Nanobody substitutions against a DUF192 domain-containing protein from Mesoaciditogaceae

The target is a DUF192 domain-containing protein from Mesoaciditogaceae, and the binder is a nanobody of 121 residues. Both chains are numbered sequentially from their first residue, so the nanobody positions do not follow an antibody numbering scheme.

Target sequence: MSEKSREFFAEWLFDHKPEVVVINSIGMVEFFRIPFRISLKYIGNSYLFAVQIEKGERFELEIESDFNALCSDKYDAHTLLIVDSKSSIEIVEDYKV

Starting nanobody: QVQLVESGGGLVQAGGSLRLSCAASGRVDDINEYGWFRQAPGKEREFVAVVNWDGDFADYAHSVKGRFTISRDNAKNTVYLQMNSLKPEDTAVYYCAVRDFDEFTAQSVYWGQGTQVTVSS

Predicted complex (target, then binder):
Amino acid sequence: MSEKSREFFAEWLFDHKPEVVVINSIGMVEFFRIPFRISLKYIGNSYLFAVQIEKGERFELEIESDFNALCSDKYDAHTLLIVDSKSSIEIVEDYKV
Amino acid sequence: QVQLVESGGGLVQAGGSLRLSCAASGRVDDINEYGWFRQAPGKEREFVAVVNWDGDFADYAHSVKGRFTISRDNAKNTVYLQMNSLKPEDTAVYYCAVRDFDEFTAQSVYWGQGTQVTVSS
């Protein structure tokens, strides 16, 4: 199942224009607005989700290898939702909130 | 503004190999990732492989892991897809794509024209 989620993540990013990333994890909420680069890199038994902001500012979150990725229309916007047991990441196109 | 030109497609027997190339030109300094995608007739386009600009990481669709290798040559602004142990289900039009980084939009994805790969049994 997670191989389908990784494939879906790549397909979504190549078809959409992310403007906002919202991250919820245990004890943490992060909100990022463009400009940024995002990536999801396999690091062995998990993935490293990264948001890089200009001048080397970088946020990283480790995501379980069995994460789910799905589309949502949350916030009246095209949203890619990435979820594992501890965290959710919302990657939002056409952000209106 | 990135232009992409694919080459290397063709007809090959099952078990054979092909190497696809994708030459990038224009504003190549801002490329975040190169990707390969494919679309078989009557199906949606699907992910095949991705490599980031640094070359630090590559990832693959499960159906091609161990058979396909993505690589790049930054001196030539070219990305490659080495396809080994080809199967009839690999038959598709293969597209090169780039995601670039734009300080103001963070949005530009550019696609090549596609190159046909046909694997006969």

Every structure and every effect described here is what a structure prediction model expects, not a measurement, and real binding may differ.

The first candidate carried N52R in CDR2. In the starting design, which served as the first reference, Asn52 had no steady contact with the target. The substitution was predicted to weaken binding, so Asn52 was kept. The model did not settle on a clear placement for Arg52, so the contacts cannot explain the result. One possibility is that another positive charge was unwelcome near a target surface that already displays Arg37 and Lys41.

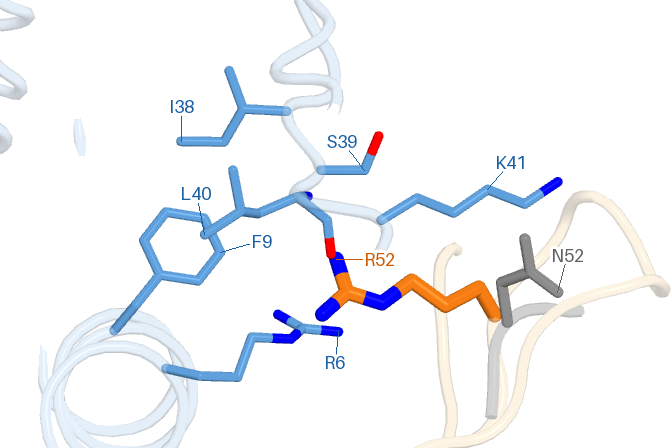
N52R in close-up, with the old side chain in gray, the new one in orange and target residues including Arg6, Ser39 and Lys41 in blue. The close-ups each come from a single predicted structure, whose polar contacts are dashed; some don't hold up in repeat predictions, and the text doesn't count them.

The next candidate changed CDR3 with T105G. Thr105 made only a light contact with the target's Ile34. The substitution was predicted to strengthen binding, and the candidate became the new reference. Gly105 itself still did little, lightly touching Ile34 and Pro35. The clearer change was at the binder's Gln107, whose side chain now hydrogen-bonded to the backbone of the target's Leu13 and His16. Glycine is small and flexible, which may have let the loop settle into a position where Gln107 could reach.

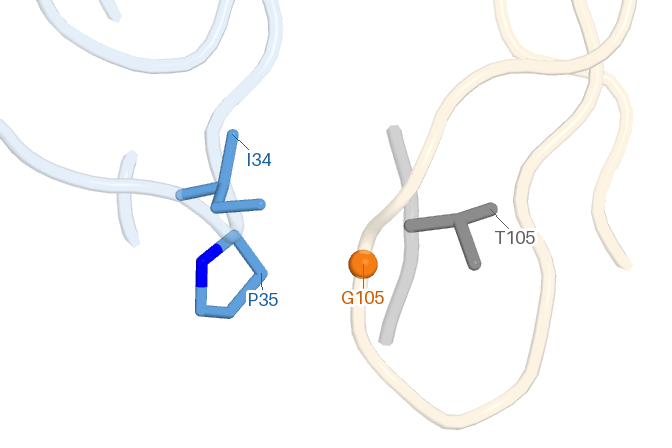
T105G in close-up, with the target's Ile34 and Pro35.

R99G was then tried on the Gly105 design, also in CDR3. Arg99 packed against the target's Leu13 and Phe14, and its side chain hydrogen-bonded to the backbone of Ile38. Binding was predicted to diminish greatly, and Arg99 stayed in the reference. No reliable position emerged for Gly99. Glycine has no side chain with which to replace either the packing or the hydrogen bond, which probably accounts for much of the loss.

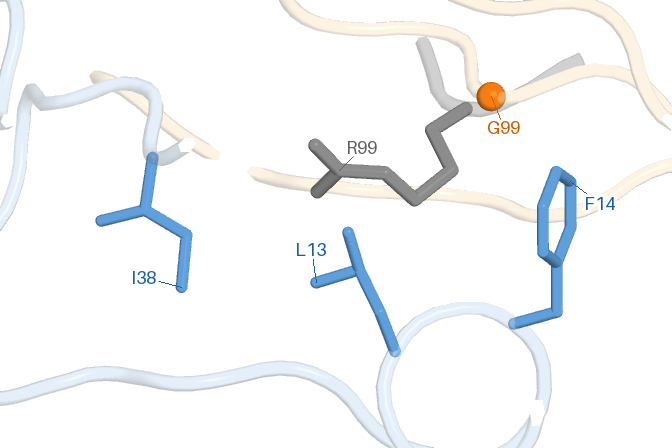
R99G in close-up, with the target's Leu13, Phe14 and Ile38.

In CDR2, F57W exchanged one aromatic residue for a larger one. Phe57 packed on the target's Lys41. Affinity was expected to stay about the same, and the reference kept Phe57. Trp57 packed on Leu40 as well as Lys41, but the extra contact brought no predicted gain. Both side chains are flat and aromatic, which may be why the position tolerated the exchange.

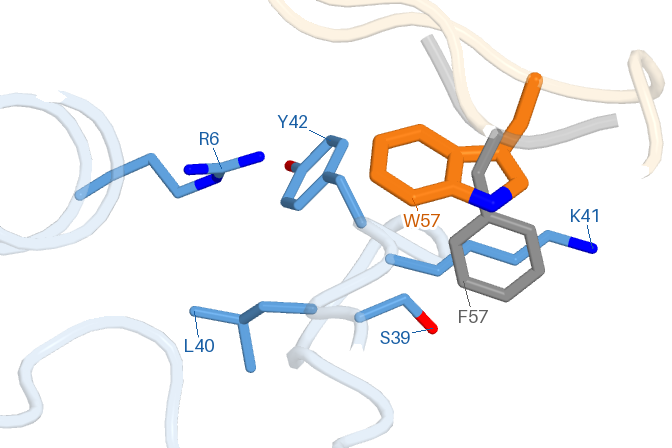
F57W in close-up, with the target's Leu40, Lys41 and neighboring residues.

Three CDR3 substitutions came together in the following candidate: A97F, R99N and F101W. Ala97 packed on the target's Phe14, Arg99 made the contacts already described, and Phe101 packed on Phe36 and Arg37. The combination was predicted to weaken binding severely, and none of the three was carried forward. None of the new side chains had a dependable placement. The effects cannot be separated, although R99G had shown that losing Arg99 alone could be very costly in the model.

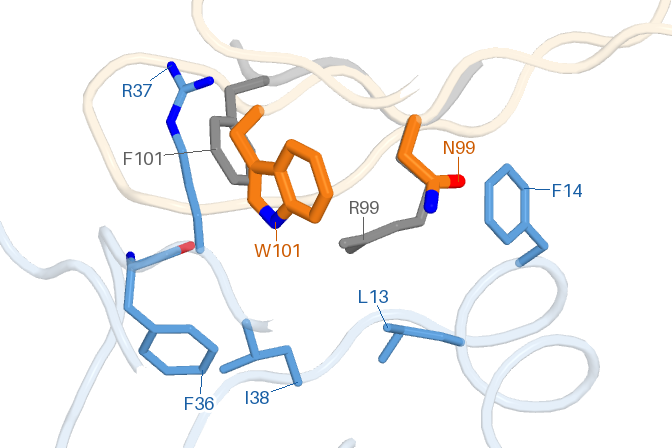
R99N and F101W in close-up, with the target's Leu13, Phe14, Phe36, Arg37 and Ile38.

Position 101 was next changed by itself, with F101N. In the reference, Phe101 packed on the target's Phe36 and Arg37. This candidate was expected to enhance affinity, and Asn101 entered the reference alongside Gly105. The Asn101 side chain hydrogen-bonded to the backbone of Phe36, while the binder's Asn32 gained a side-chain hydrogen bond to the backbone of Ile38. A likely reason is that asparagine, being polar, can hydrogen-bond with exposed backbone where phenylalanine's side chain cannot.

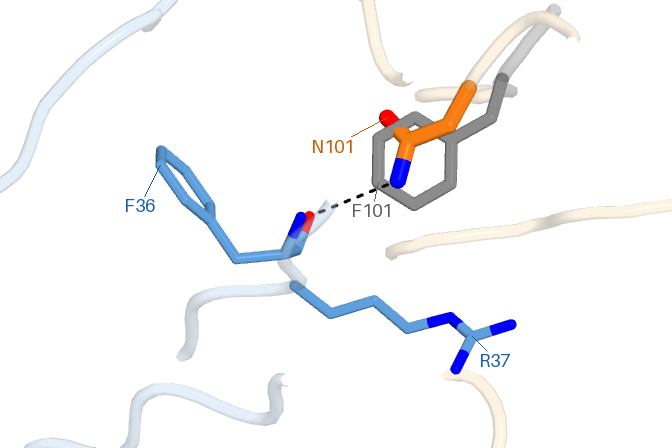
F101N in close-up, with the target's Phe36 and Arg37.

Another triple candidate combined N32V in CDR1, D59F in CDR2 and R99W in CDR3. Asn32 packed on the target's Arg37 and hydrogen-bonded through its side chain to the backbone of Ile38. Asp59 packed on Arg6 and formed a salt bridge with it, and Arg99 held its usual place against Leu13, Phe14 and the Ile38 backbone. Together the substitutions were predicted to diminish binding by a large margin, so the reference was unchanged. All three new residues lacked a trustworthy position. Each replaced a polar or charged side chain with a mostly nonpolar one, which may have cost the interface its polar pairings, but the share owed to each is unknown.

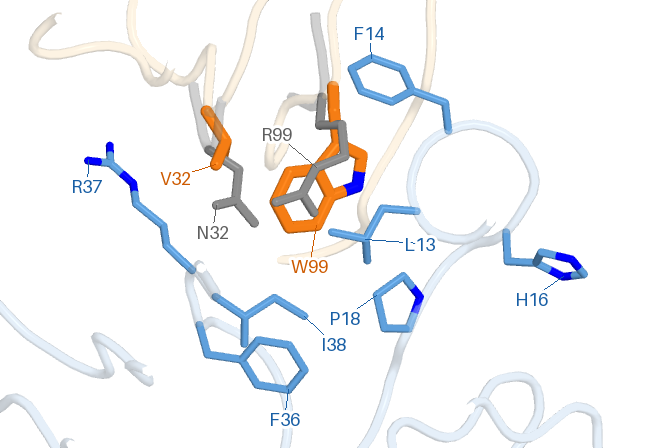
N32V and R99W in close-up, with target residues including Leu13, Phe14, Arg37 and Ile38.

N32D, Y34E and F57Y were then introduced together. Asn32 kept the contacts just described, Tyr34 in CDR1 lightly touched the target's Phe14, and Phe57 now packed on Ser39, Leu40, Lys41, Leu48 and Ala50. Overall, no clear change in binding was predicted, and the reference stood. Asp32 still packed on Arg37, Glu34 had no steady contact, and Tyr57 packed only on Lys41. Hydrogen bonds from the Ile31 backbone to Arg37 and from the Asn101 side chain to the Phe36 backbone disappeared, as did the packing of the binder's Trp53 on Arg37. Why these losses did not lower the prediction is not evident from the contacts, and gains and costs may have offset one another.

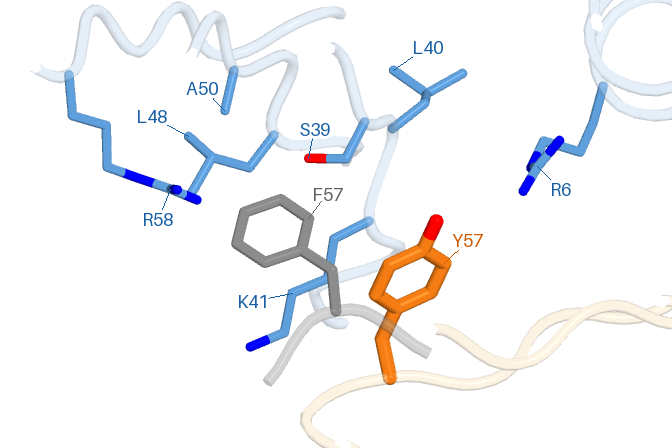
F57Y in close-up, with target residues including Ser39, Leu40, Lys41, Leu48 and Ala50.

N32D was also tested alone, against the same reference contacts of Asn32 with Arg37 and the Ile38 backbone. By itself it was predicted to weaken binding, so Asn32 remained. Asp32 did form a salt bridge with the target's Arg37, and the binder's Asp56 formed one with Lys41, while Phe57 also packed on Tyr42. Against that, the side-chain hydrogen bond from position 32 to the Ile38 backbone was gone, along with the Ile31 backbone bond to Arg37 and the side-chain bonds from Asn101 to the Phe36 backbone and from Gln107 to the Leu13 backbone. The added charge pairing probably did not repay those losses.

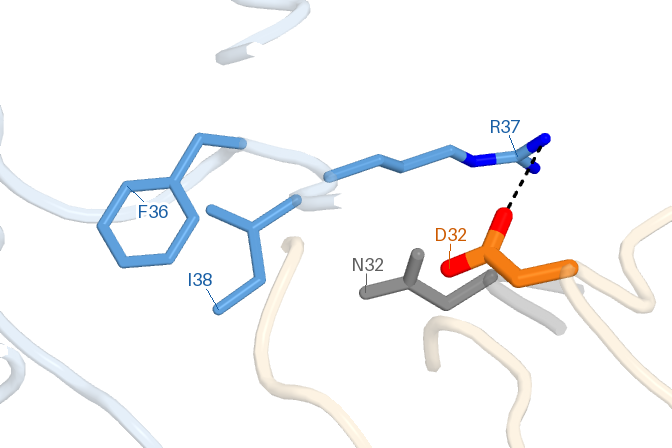
N32D in close-up, with the target's Phe36, Arg37 and Ile38.

D30Y addressed another CDR1 position facing the same arginine. Asp30 formed a salt bridge with the target's Arg37. Its replacement was expected to reduce affinity, and Asp30 was retained. Tyr30 only grazed Arg37. The hydrogen bonds from Ile31 to Arg37 and from Asn32 to the Ile38 backbone were lost, and Phe57 no longer packed on Leu40, though the binder's His62 gained a hydrogen bond to Glu3. Tyrosine carries no negative charge to pair with arginine, which likely explains part of the decline.

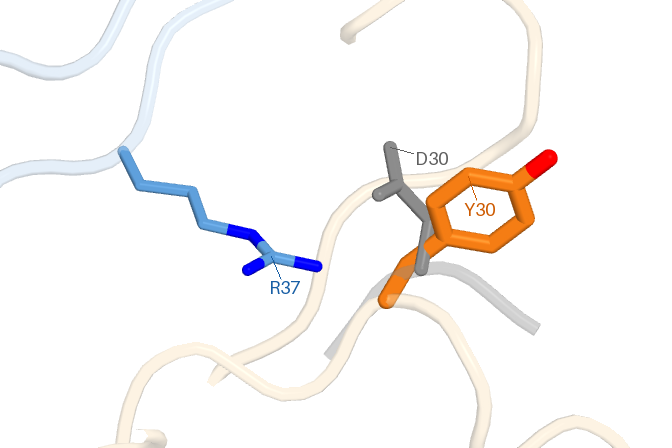
D30Y in close-up, with the target's Arg37.

Position 99 came up again with R99S, set against Arg99's packing on Leu13 and Phe14 and its side-chain hydrogen bond to the Ile38 backbone. The model predicted a large loss of binding, and the arginine stayed. Ser99 could not be placed with confidence. Serine is polar, but it is much shorter than arginine and probably could not span the same contacts.

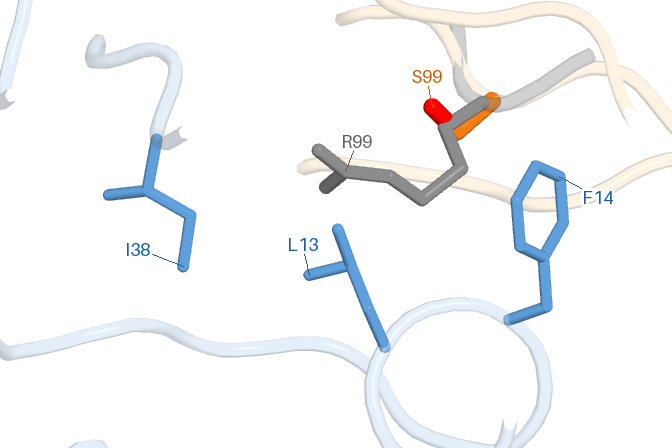
R99S in close-up, with the target's Leu13, Phe14 and Ile38.

The E33A candidate altered CDR1, where Glu33 lightly touched the target's Phe14, Ile38, Ser39 and Leu40. It was predicted to diminish binding, leaving Glu33 in the reference. Ala33 packed on Phe14, the Tyr60 backbone gained a hydrogen bond to Arg6, and the Gln107 side chain bonded to the Phe36 backbone. However, the binder's Lys65 came close to the like-charged Arg6, the hydrogen bonds of Ile31 and Asn32 were lost, and Ala61 no longer packed on Glu7. Alanine's smaller size may have disturbed how CDR1 sat.

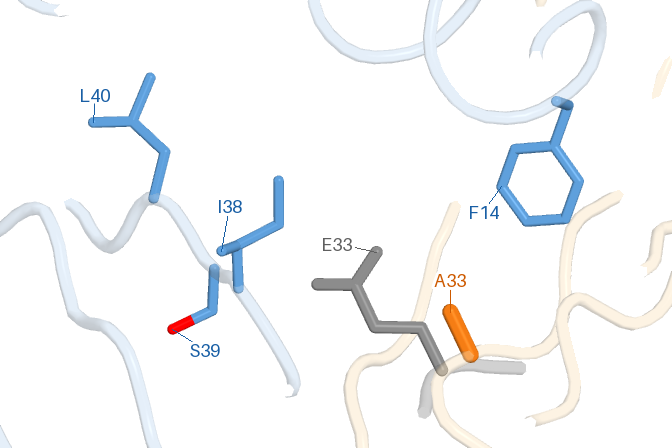
E33A in close-up, with the target's Phe14, Ile38, Ser39 and Leu40.

E33D kept the negative charge at that position but shortened the side chain. The starting contacts were the same light ones made by Glu33. This too was expected to reduce affinity, and it was not adopted. Asp33 packed on Phe14, His62 gained a hydrogen bond to Glu3, and Gln107 bonded to the Phe36 backbone, yet the hydrogen bonds of Ile31, Asn32 and Asn101 were lost. Since alanine and aspartate are both shorter than glutamate, side-chain length may matter here, and charge alone was evidently not enough in the model.

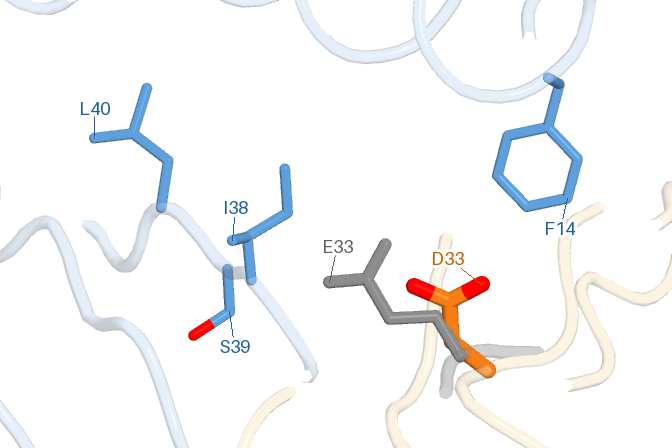
E33D in close-up, with the target's Phe14, Ile38, Ser39 and Leu40.

R99H placed a ring where Arg99 had packed on Leu13 and Phe14 and hydrogen-bonded to the Ile38 backbone. Binding was again predicted to weaken greatly, so Arg99 was kept. His99 did preserve the packing on Leu13 and Phe14, but not the hydrogen bond to Ile38. Bonds made by Ile31, Asn32 and Gln107 vanished too. Histidine is shorter than arginine, so it may fill the nearby surface without reaching the polar partners beyond it.

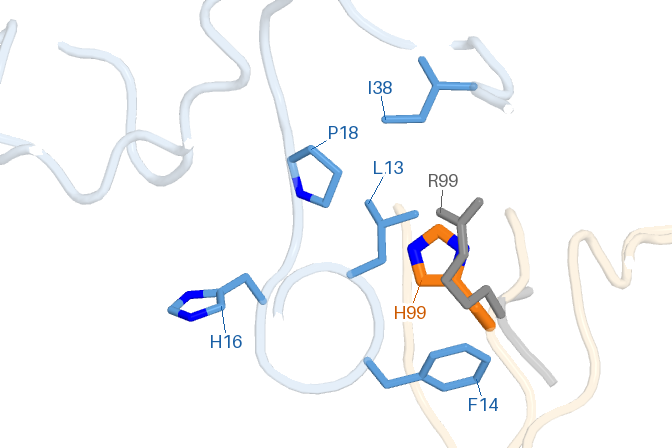
R99H in close-up, with target residues including Leu13, Phe14 and Ile38.

A further candidate joined N32D and F57Y with V109I in CDR3. Asn32 contacted Arg37 and the Ile38 backbone, Phe57 packed on Ser39, Leu40, Lys41, Leu48 and Ala50, and Val109 packed on Phe14. The set was predicted to boost binding, and all three substitutions joined Gly105 and Asn101 in the reference. Asp32 packed on Arg37 and paired with its charge. Tyr57 packed on Lys41 and Tyr42 and hydrogen-bonded through its side chain to the Tyr42 backbone, while Ile109 packed on Phe14, Asp15, His16 and Lys17. Elsewhere, Asn52 gained a hydrogen bond to Ser39, Trp53 gained one to the Ile38 backbone, and Glu33 packed on Phe14. Ile31's bond to Arg37, Ala61's packing on Glu7 and Arg99's bond to Ile38 were lost. N32D alone had looked unfavorable, so the benefit seems to depend on its companions; the larger isoleucine and the polar group of tyrosine may both have helped, but neither was isolated.

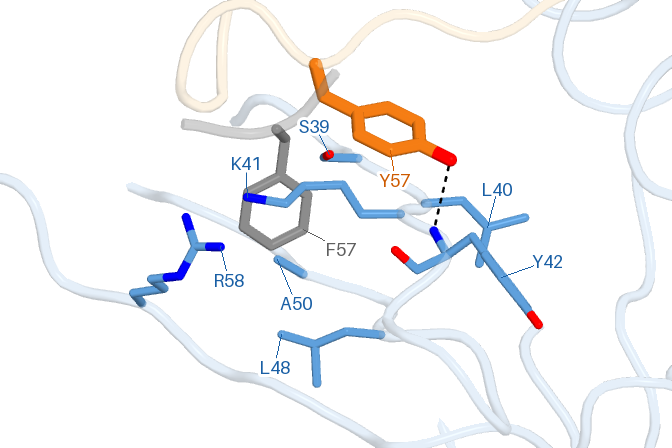
F57Y in close-up, with target residues including Ser39, Leu40, Lys41 and Tyr42.

S108Y followed on this new reference. Ser108, in CDR3, made only slight contact with the target's Lys17. The substitution was predicted to weaken binding strongly, and Ser108 was retained. Tyr108 touched Lys17 just as lightly. Tyr57 gained packing on Leu40 and a hydrogen bond to its backbone, and Ala61 packed on Glu7, but the salt bridge between the binder's Arg45 and the target's Asp15 was lost, as were the hydrogen bonds of Asn52 to Ser39 and Trp53 to the Ile38 backbone. The much bulkier side chain may have shifted the binder away from those partners.

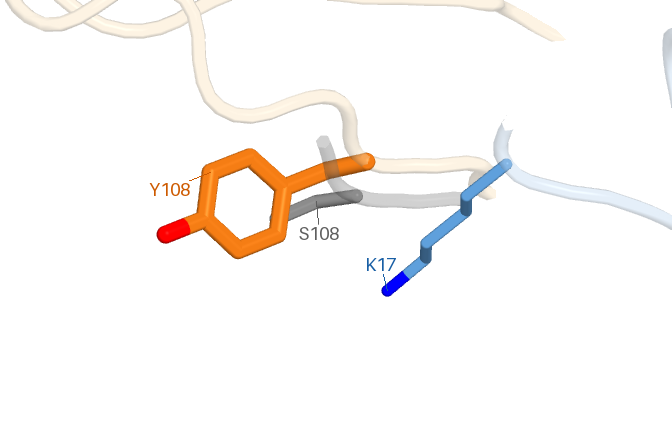
S108Y in close-up, with the target's Lys17.

W53L changed CDR2. Trp53 packed on the target's Arg37, Ile38, Ser39 and Gln52, and its side chain hydrogen-bonded to the Ile38 backbone. Affinity was expected to fall sharply, and Trp53 stayed. Leu53 had no steady contact with the target. Glu33 lost its packing on Phe14, and Asn52 and Asp54 lost their hydrogen bonds to Ser39, with only Ala61's packing on Glu7 gained. Leucine has neither the broad aromatic surface nor the hydrogen-bonding group of tryptophan, a plausible reason for the drop.

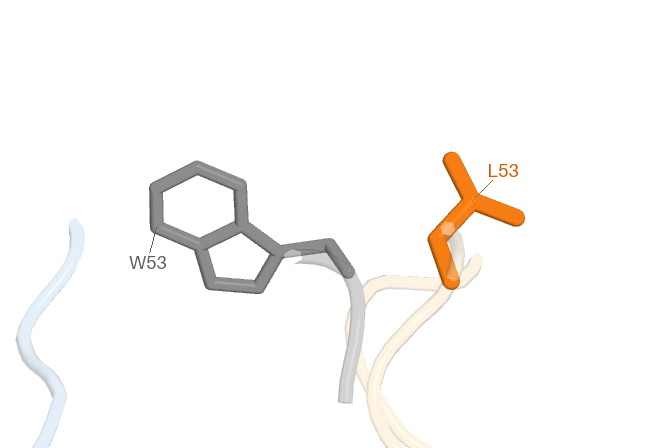
W53L in close-up, with no target residue near enough to be drawn.

The best design overall was therefore the one carrying N32D, F57Y, F101N, T105G and V109I, predicted to bind far more strongly than the starting nanobody.

Final nanobody: QVQLVESGGGLVQAGGSLRLSCAASGRVDDIDEYGWFRQAPGKEREFVAVVNWDGDYADYAHSVKGRFTISRDNAKNTVYLQMNSLKPEDTAVYYCAVRDNDEFGAQSIYWGQGTQVTVSS

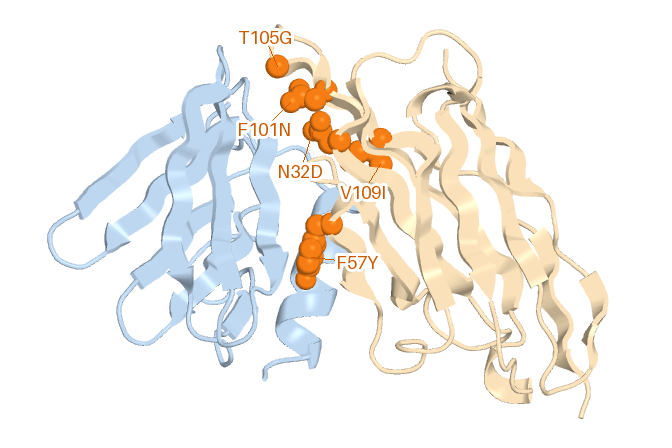
The complete final complex, with the target in pale blue, the binder in pale orange and the side chains that differ from the start as orange spheres.

For this target, the predictions favor a long, positively charged arginine at binder position 99. Glycine, serine and histidine each fared far worse there, and the two combinations that removed the arginine did too. In the final model it packs on the target's Leu13 and Phe14 and hydrogen-bonds to the backbone of Leu13 and His16. Tryptophan is favored at position 53, for its contacts along Arg37 to Ser39.

Negative charge suits the binder positions facing the target's basic residues. Asp30 pairs with Arg37, Asp54 with Lys41 and Arg58, and Asp59 with Arg6, though only Asp30 was tested on its own. Asp32 also pairs with Arg37, but it was favored only alongside F57Y and V109I. Glu33 is best left at full length. An aromatic residue is favored at position 57, where tryptophan did about as well as phenylalanine and tyrosine belonged to the best combination.

In CDR3, the predictions favor a small polar asparagine at 101, glycine at 105 and small serine at 108. Isoleucine at 109 is promising, but its own contribution is unproven. Around the target's Phe14, the unchanged Phe37, Phe47, Val50, Ala97 and Trp111 supply a mostly nonpolar surface, and Arg45 pairs with Asp15; none of these was tested alone. What the predictions advise against is shortening Arg99 or Glu33, trimming Trp53, removing the charge of Asp30, adding bulk at 108 or putting arginine at 52.